Client: The target is an anti-sigma factor antagonist: MALPQLNVHRHDRNTHALLTLAGEIDLTTAPLVRAALTECLRDGIRTVDVDLTAITFCDGSGLNAFLTAYQIAHEAGTTVQLHHPPPPTARVIEITGSGFLLHELHALPRTPAARRVPAASGGAL

My starting antibody Fv is: VH: QVQLVQSGAEVKKPGASVKVSCETSGYTFITYRLSWVRQAPGHGLEWMGWILPALDVENYAQKLQGRVTMTTDTSTSTAYMELRSLRSDDTAVYYCARMIKNDFAIDYWGQGTLVTVSS VL: DIQMTQSPSSVSASVGDRVTITCRASQGIDNFLAWFQHKPGKAPKLLIYAASNLQSGVPSRFSGSGSGTDFTLTISSLQPEDFATYYCQQSDSARLTFGQGTRLEIK

Computed backbone of the complex, before any changes:
């Protein structure tokens, strides 16, 4: 029995949900993220923020499997945004053509450490 | 143009079940939540629940938990509402209704289906 | 669940009158409120969404205002076709709730 290689934690405030991911995103773990997003839609969440600070591995196959569920959420009117990807994860997101999910990173110069640092306070929504 | 066309009126005995259909057209069926709302004679509108067909997820009114099931057939863009263990106070007009994305107001309604529960 | 309370329960008015109907939510719902018109034998019809936005095809004599917990539907000059029951609906929670309705009768 393999130990879980991805942990997904959810914290809600009103109709906003923060999903904190820790570990690895690949084909075997993507279903955990997909299930969490599906439950957000069941609960009527309007905005899902995904915190990637603690992601240690991400490949294109795992990310693509998750992005199908994102597409459905987006088409149903739920906003999903990805935050604080470590540099290797951010590169995978760009290569798969999913840079639109990183709107904050893409719209700002990559320098202010303060915008990437207070994950503990952001995670405590 | 958006249309929601419901099945015809039904007469049922207490203890039976009813399944009302709602055939939709004119929009992308699978990405809109579709609500069911009923109105008993002399009463206001009562929300029963909704279904989001793309993910087959539902949310039911608490008072109807265990008695209601909402399903869809995406190949025909049709939604169904089944209400079981019918009682006389379930006599009502039943509406299917499309919800606006990311604002849960209802923008289009079916014509309604009268369900009468009598011995 | 969020409770919605309308007042008055009914109102009798003449053509040309200004009519105001109020709706109160049991908790803050920002501007997530819709108003519907419901005539006997017909499906309800959306009038106002997001508290103040007029649905396409709805006459400009209808208007909505309010935010938070207190909301108002106004008909500025009542017409004969406005005889109906009016409902508010909160749209903040995915678990929808309606006000109990206000019956508008034309003298």
């Amino acid at each position: 029995m393999a130990l879980p290689q991805l942990n997904v934690h959810r914290h809600d405030r009103n109709t906003h949900a923060l999903l904190t991911l820790a570990g690895e995103i690949d084909l075997t773990t993507a279903p955990l993220v997909r299930a969490a997003l599906t439950e957000c839609l069941r609960d009527g969440i309007r905005t899902v923020d995904v915190d990637l600070t603690a992601i240690t591995f991400c490949d294109g196959s795992g990310l693509n499997a998750f992005l199908t569920a994102y597409q459905i959420a987006h088409e149903a009117g739920t906003t999903v945004q990805l935050h604080h990807p470590p540099p290797p994860t951010a590169r995978v997101i760009e290569i798969t053509g999913s840079g639109f999910l990183l709107h904050e990173l893409h719209a700002l110069p990559r320098t202010p450490a303060a915008r990437r640092v207070p994950a503990a306070s952001g995670g405590a929504l | 143009q958006v249309q929601l066309v419901q099945s015809g009126a039904e007469v049922k005995k207490p203890g039976a079940s009813v399944k009302v259909s709602c055939e939709t057209s004119g929009y992308t069926f699978i990405t809109y939540r579709l609500s069911w709302v009923r109105q008993a004679p002399g009463h206001g509108l009562e929300w029963m629940g909704w279904i989001l067909p793309a993910l087959d997820v539902e949310n039911y009114a608490q008072k109807l938990q265990g008695r209601v099931t909402m399903t869809t057939d995406t190949s025909t863009s049709t939604a169904y509402m089944e209400l079981r263990s019918l009682r006389s106070d379930d006599t009502a007009v039943y509406y299917c209704a499309r919800m606006i994305k990311n604002d849960f107001a209802i923008d289009y309604w079916g014509q309604g289906t009268l369900v009468t529960v009598s011995s | 669940d969020i409770q919605m309370t309308q007042s008055p329960s009914s109102v009798s008015a003449s053509v040309g009158d200004r009519v105001t109907i109020t709706c109160r939510a049991s908790q803050g719902i920002d501007n997530f409120l819709a108003w519907f018109q419901h005539k006997p034998g017909k499906a309800p019809k959306l009038l106002i969404y997001a508290a103040s936005n007029l649905q396409s095809g709805v006459p400009s004599r209808f208007s909505g205002s309010g935010s938070g917990t207190d909301f108002t539907l106004t008909i500025s000059s009542l017409q004969p076709e406005d005889f109906a029951t009016y409902y508010c609906q909160q749209s903040d929670s995915a678990r929808l709730t309606f006000g109990q309705g206000t019956r508008l009768e034309i003298k």

Where does it sit?

Consultant: On a surface formed by helical residues, including L41, R42, I72, E75 and A76, and loop residues G44, R46 and G77. Heavy-chain CDR2 covers L41 and R42, while both CDR3 loops meet R46. I prefix heavy-chain residues with H: and light-chain residues with L:, numbering each chain sequentially; target residues have no prefix. Nothing here has been made or tested, so every structure and outcome is computed. The baseline is the best design so far.

Client: How is binding affected by T to E at position H:31, D to Q at L:92 and A to L at L:94?

Consultant: Negatively, by prediction. H:T31 rests against E75, so glutamate puts like charges together. L:Q92 gives up the salt bridge to R46, while L:L94 gains packing on G44. Repulsion is a plausible cause, but the swaps aren't separated.

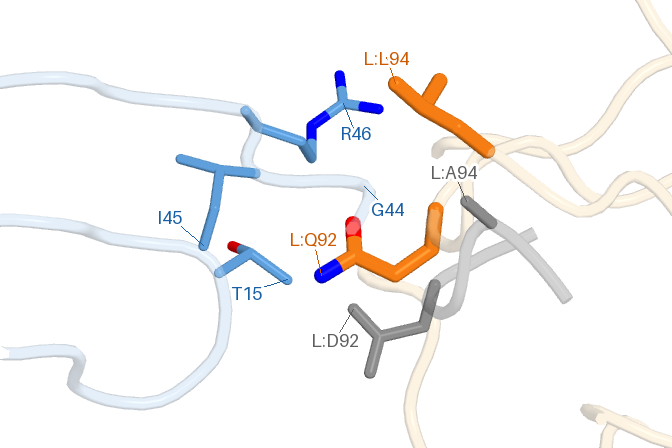
L:D92Q and L:A94L near G44 and R46, with old side chains gray, new ones orange and target residues blue. Here and below, any dashes link polar atoms that lie close in one sampled model; the text counts only contacts that most of the models share.

Client: Will T to I at H:31 with L to R at H:52 bind worse?

Consultant: Yes, far worse in the prediction, with no reliable pose. H:L52 lies against L41 and A76, a nonpolar patch that probably suits a long, charged arginine poorly, though H:I31 may contribute.

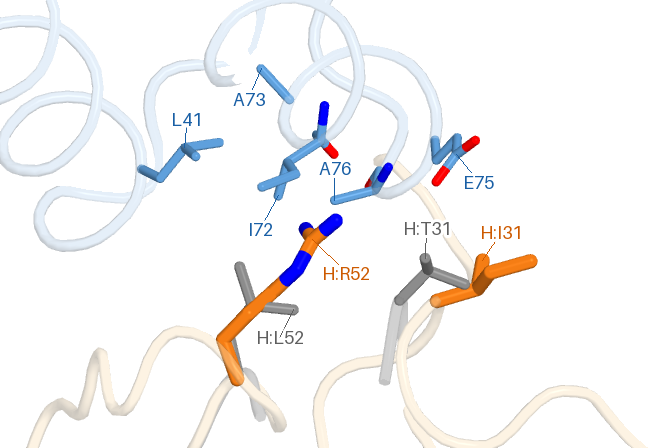
H:L52R and H:T31I laid onto the baseline pose, near L41, E75 and A76.

Client: What consequence does E to T at H:58 have?

Consultant: Predicted binding becomes stronger, and this is the new baseline. A salt bridge to R42 gives way to a hydrogen bond from the H:T58 backbone. The pose shifts, bringing L:Y49 against A120. Perhaps the new fit outweighs the lost charge pair.

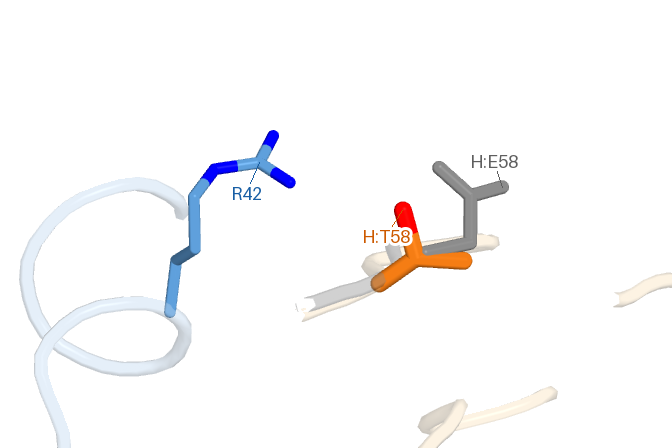
H:E58T beside R42, with the old binder laid onto the new pose.

Client: Characterise L to M at H:34, N to P at H:102 and F to L at H:104.

Consultant: Unfavourable: modelled binding suffers, so the baseline stays. H:102 keeps its backbone bond to R46 but leaves G77 and P118, and the smaller H:L104 no longer reaches G44. L:D92 also loses its bonds to R46. H:34 has no steady contact either way, so I suspect the CDR3 swaps.

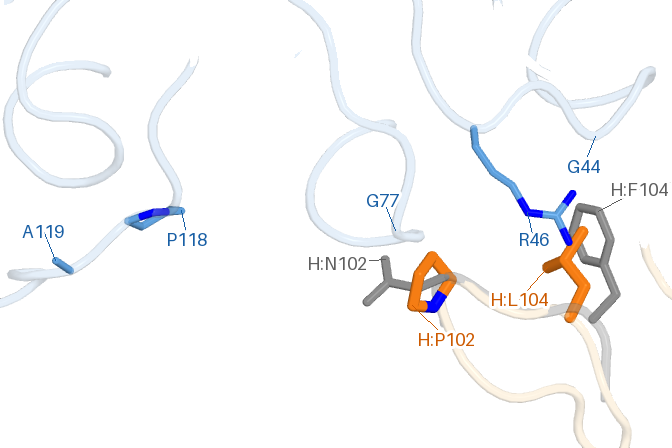
H:N102P and H:F104L near G44, R46 and G77.

Client: I'm considering ordering F to W at H:104, Q to N at L:55 and A to Y at L:94. Better or worse?

Consultant: Much worse, as predicted, and no convincing pose emerges. H:F104 lies on G44 and R46, and L:A94 grazes R42 through G44, so larger rings might crowd that loop. L:Q55 only brushes G122.

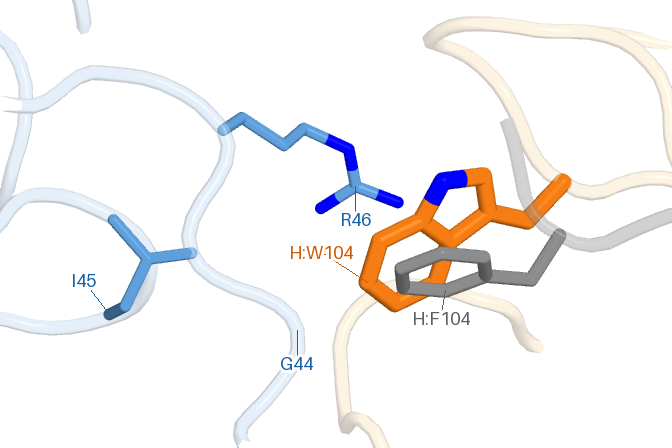
H:F104W near G44 and R46.

Client: Would L to G at H:52 bind less well?

Consultant: Yes, far less well in the model, which finds no dependable pose. Glycine removes the side chain covering A76 and makes the loop more flexible. This lone swap suggests the leucine is an anchor.

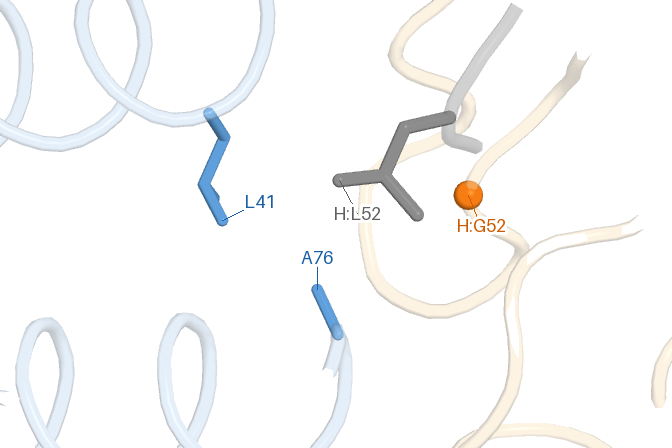
H:L52G near L41 and A76.

Client: How does binding respond to D to F at H:103 with S to D at L:91?

Consultant: Very negatively, by prediction. H:103 goes from grazing R46 to lying on R115 and R116. L:91 keeps its backbone bond to R46, but the pose shifts and L:D92 loses both its bonds there. Adding an acid near R46 yields no new salt bridge.

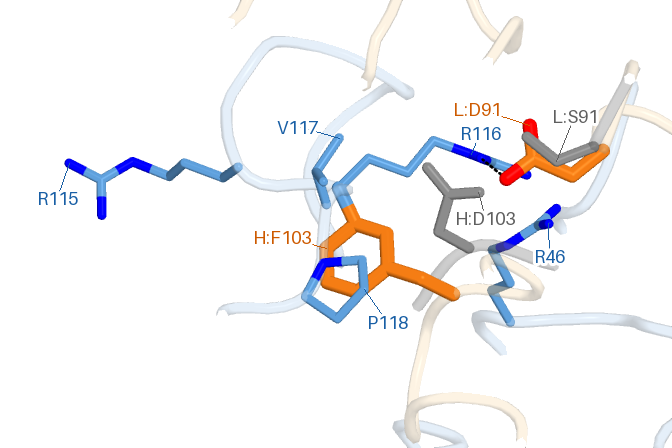
H:D103F and L:S91D near R46, R115 and R116, with the old binder laid onto the new pose.

Client: Is N to W at both H:59 and H:102 going to bind worse?

Consultant: Yes, the prediction is much worse, without a trustworthy pose. H:N59 hydrogen-bonds to the R42 backbone, and H:N102 bonds to R46 while touching G77 and P118. Tryptophan may be too bulky at either spot.

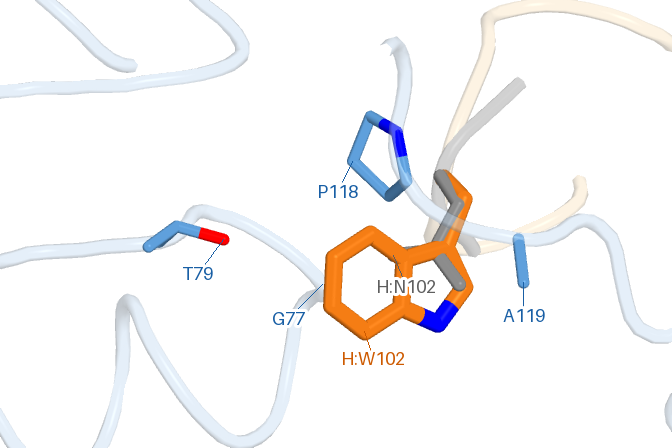
H:N102W laid onto the baseline pose, near G77, T79 and P118.

Client: What does Q to N at L:55 do alone?

Consultant: Essentially nothing; predicted binding is unchanged and the baseline stays. Only a glancing touch on G122 disappears. That points to H:W104 or L:Y94 as the trouble in the earlier combination.

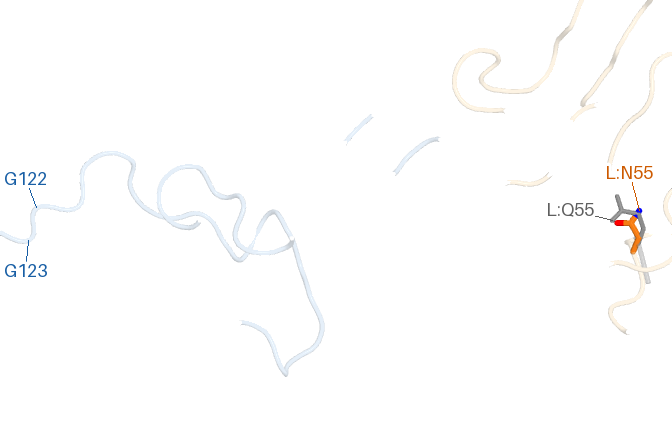
L:Q55N near G122 and G123.

Client: Characterise L to E at H:52 with D to N at L:92.

Consultant: Strongly unfavourable in the model, with no credible pose. Glutamate brings charge to the nonpolar contact with A76, and asparagine removes the charge paired with R46. Given the glycine result, losing H:L52 could be enough.

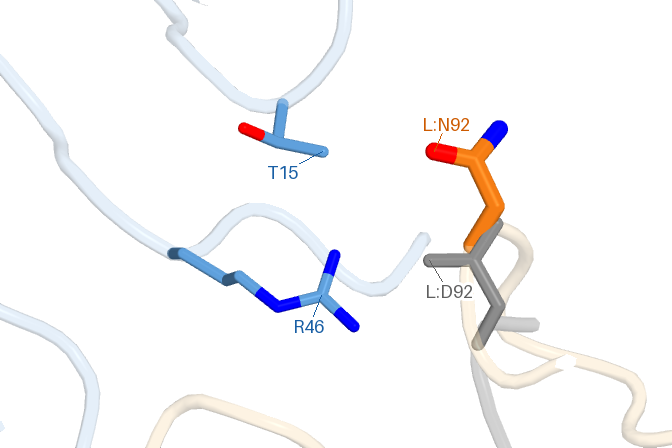
L:D92N near T15 and R46.

Client: Should I expect better or worse from Y to K at H:32?

Consultant: Worse; computed binding drops sharply. The tyrosine only skims A124, and lysine makes no steady contact. However, H:K101 loses its bond to the E75 backbone and its packing on A76, so the ring may support CDR3 from within the antibody.

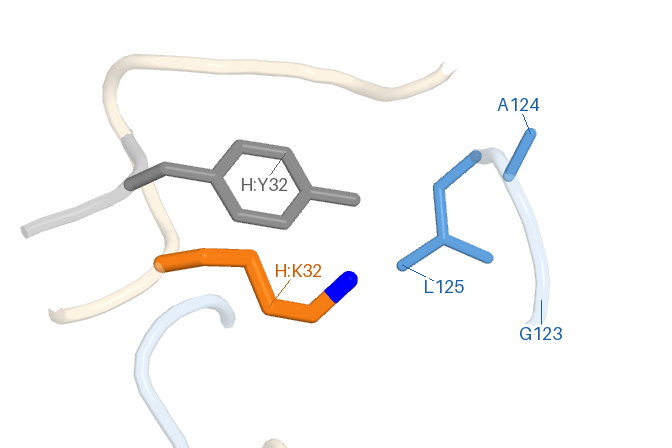
H:Y32K near G123, A124 and L125.

Client: Would L to V at H:55 with D to Q at L:92 bind less well?

Consultant: No, it is predicted to bind better, and both swaps enter the baseline. In a shifted pose, H:V55 touches L41 as well as I72, so a compact nonpolar side chain seems to fit. L:Q92 keeps the backbone bond to R46, which gains contacts from H:N102 and H:D103. Neither swap earns sole credit, but the salt bridge looks dispensable here.

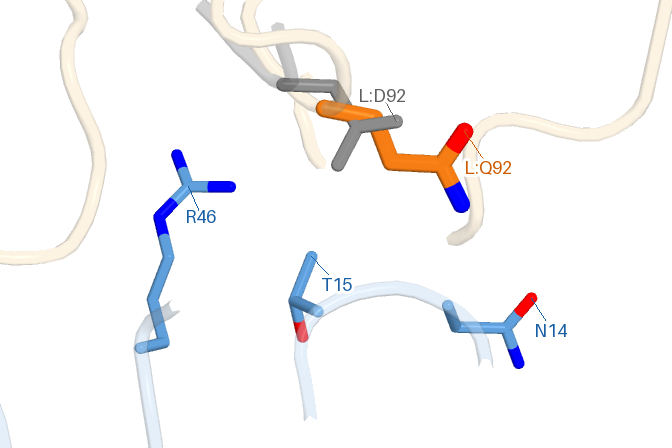
L:D92Q near N14, T15 and R46.

Client: How is binding affected by I to T at H:30, N to R at H:102 and I to A at H:106?

Consultant: Positively, by prediction, so all three carry forward. H:R102 keeps asparagine's bonds to R46 and G77, and adds hydrogen bonds to the R46 backbone, T47 and T79. Its length and multiple donors suit those oxygen atoms. H:30 and H:106 make no steady target contact, but could matter indirectly.

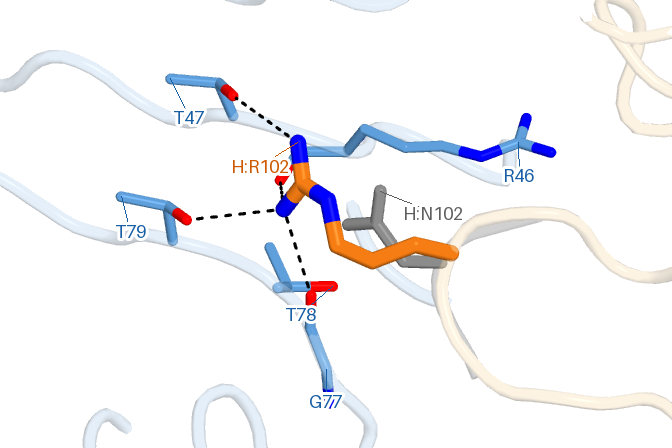
H:N102R near R46, T47, G77 and T79.

Client: Is R to H at H:102 going to bind worse?

Consultant: No, about equally in the model, and arginine stays. Histidine keeps the backbone bond and packing at R46 but loses G77, T47 and T79, while H:V55 picks up T38. Arginine's extra bonds therefore seem optional, and may not explain the previous gain.

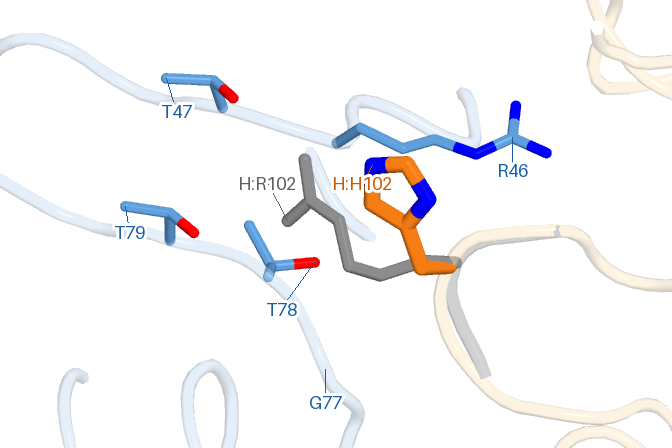
H:R102H near R46, T47, G77 and T79.

Client: What follows from T to W at H:31 with R to D at H:102?

Consultant: Predicted binding becomes weaker. H:W31 adds I72 to its E75 contact, but H:V55 leaves L41. H:D102 retains only the backbone bond, lacking even the packing on R46 that histidine keeps. That may matter, although either swap could be responsible.

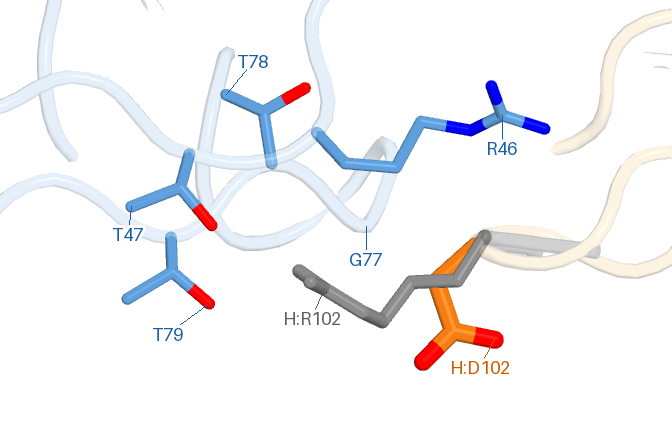
H:R102D near R46, T47, G77 and T79.

Client: Characterise R to G at H:33 with D to E at H:103.

Consultant: Very unfavourable: the prediction offers no settled pose. H:R33 hydrogen-bonds to the L41 backbone, which a side-chain-free glycine cannot reproduce. H:D103 only grazes R46, so losing the arginine is the likelier cause.

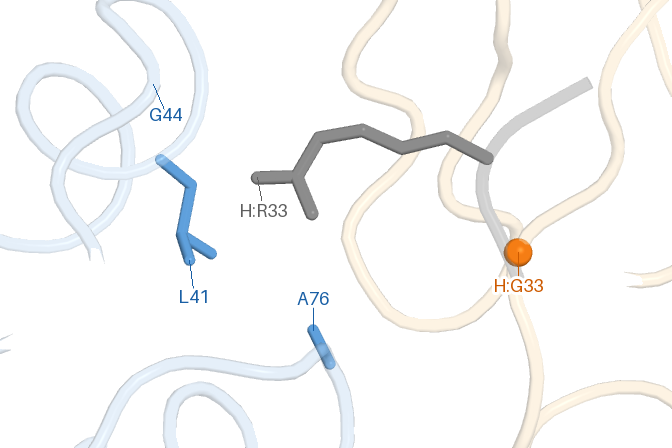
H:R33G near L41, G44 and A76.

Client: Suppose I order W to F at H:50, D to P at H:103 and F to L at L:32. Better or worse?

Consultant: Worse; expected binding falls steeply. H:F50 still lies on R42, but L:L32 scarcely reaches T15 and R46, which the phenylalanine covers. H:P103 still skims R46, yet H:R102 loses its backbone bond there and its bond to T47, perhaps because proline constrains the loop. New contacts from L:Q92 to N14 don't compensate.

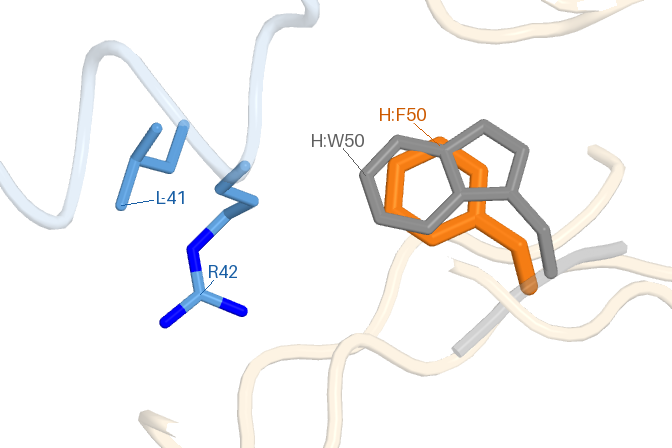
H:W50F near L41 and R42.

Client: Which design comes out best?

Consultant: The one carrying H:T30, H:V55, H:T58, H:R102, H:A106 and L:Q92. It is predicted to bind far better than the start, with a confidently modelled interface: VH: QVQLVQSGAEVKKPGASVKVSCETSGYTFTTYRLSWVRQAPGHGLEWMGWILPAVDVTNYAQKLQGRVTMTTDTSTSTAYMELRSLRSDDTAVYYCARMIKRDFAADYWGQGTLVTVSS VL: DIQMTQSPSSVSASVGDRVTITCRASQGIDNFLAWFQHKPGKAPKLLIYAASNLQSGVPSRFSGSGSGTDFTLTISSLQPEDFATYYCQQSQSARLTFGQGTRLEIK

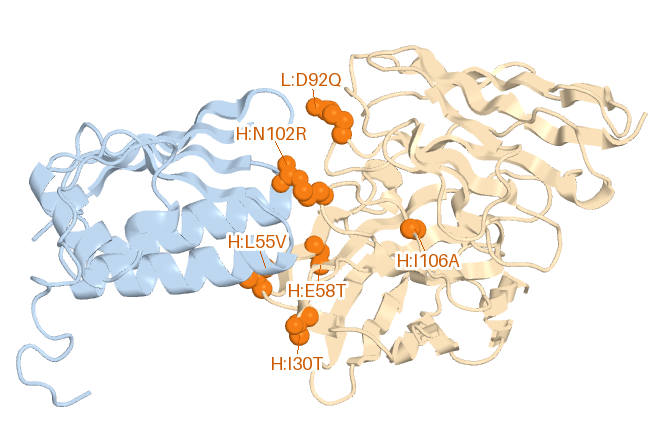
The final complex, with the target pale blue, the binder pale orange and changed side chains as orange spheres.

Client: What does this target want from a binder?

Consultant: The predictions favour nonpolar cover over L41, I72 and A76, from leucine at H:52 and valine at H:55. They favour hydrogen-bond donors facing the target backbone: H:R33 at L41, H:N59 at R42 and H:K101 at E75, apparently supported by H:Y32. H:W50 covers R42, while phenylalanines at H:104 and L:32 flank R46, with arginine or histidine at H:102. Several of these preferences rest on combined swaps and remain tentative.

Threonine beats glutamate at H:58, and neither starting salt bridge appears necessary. The predictions argue against glycine at H:52 and lysine at H:32 and, less certainly, against charge at H:52, an acid facing E75, larger rings beside G44 or proline in heavy-chain CDR3.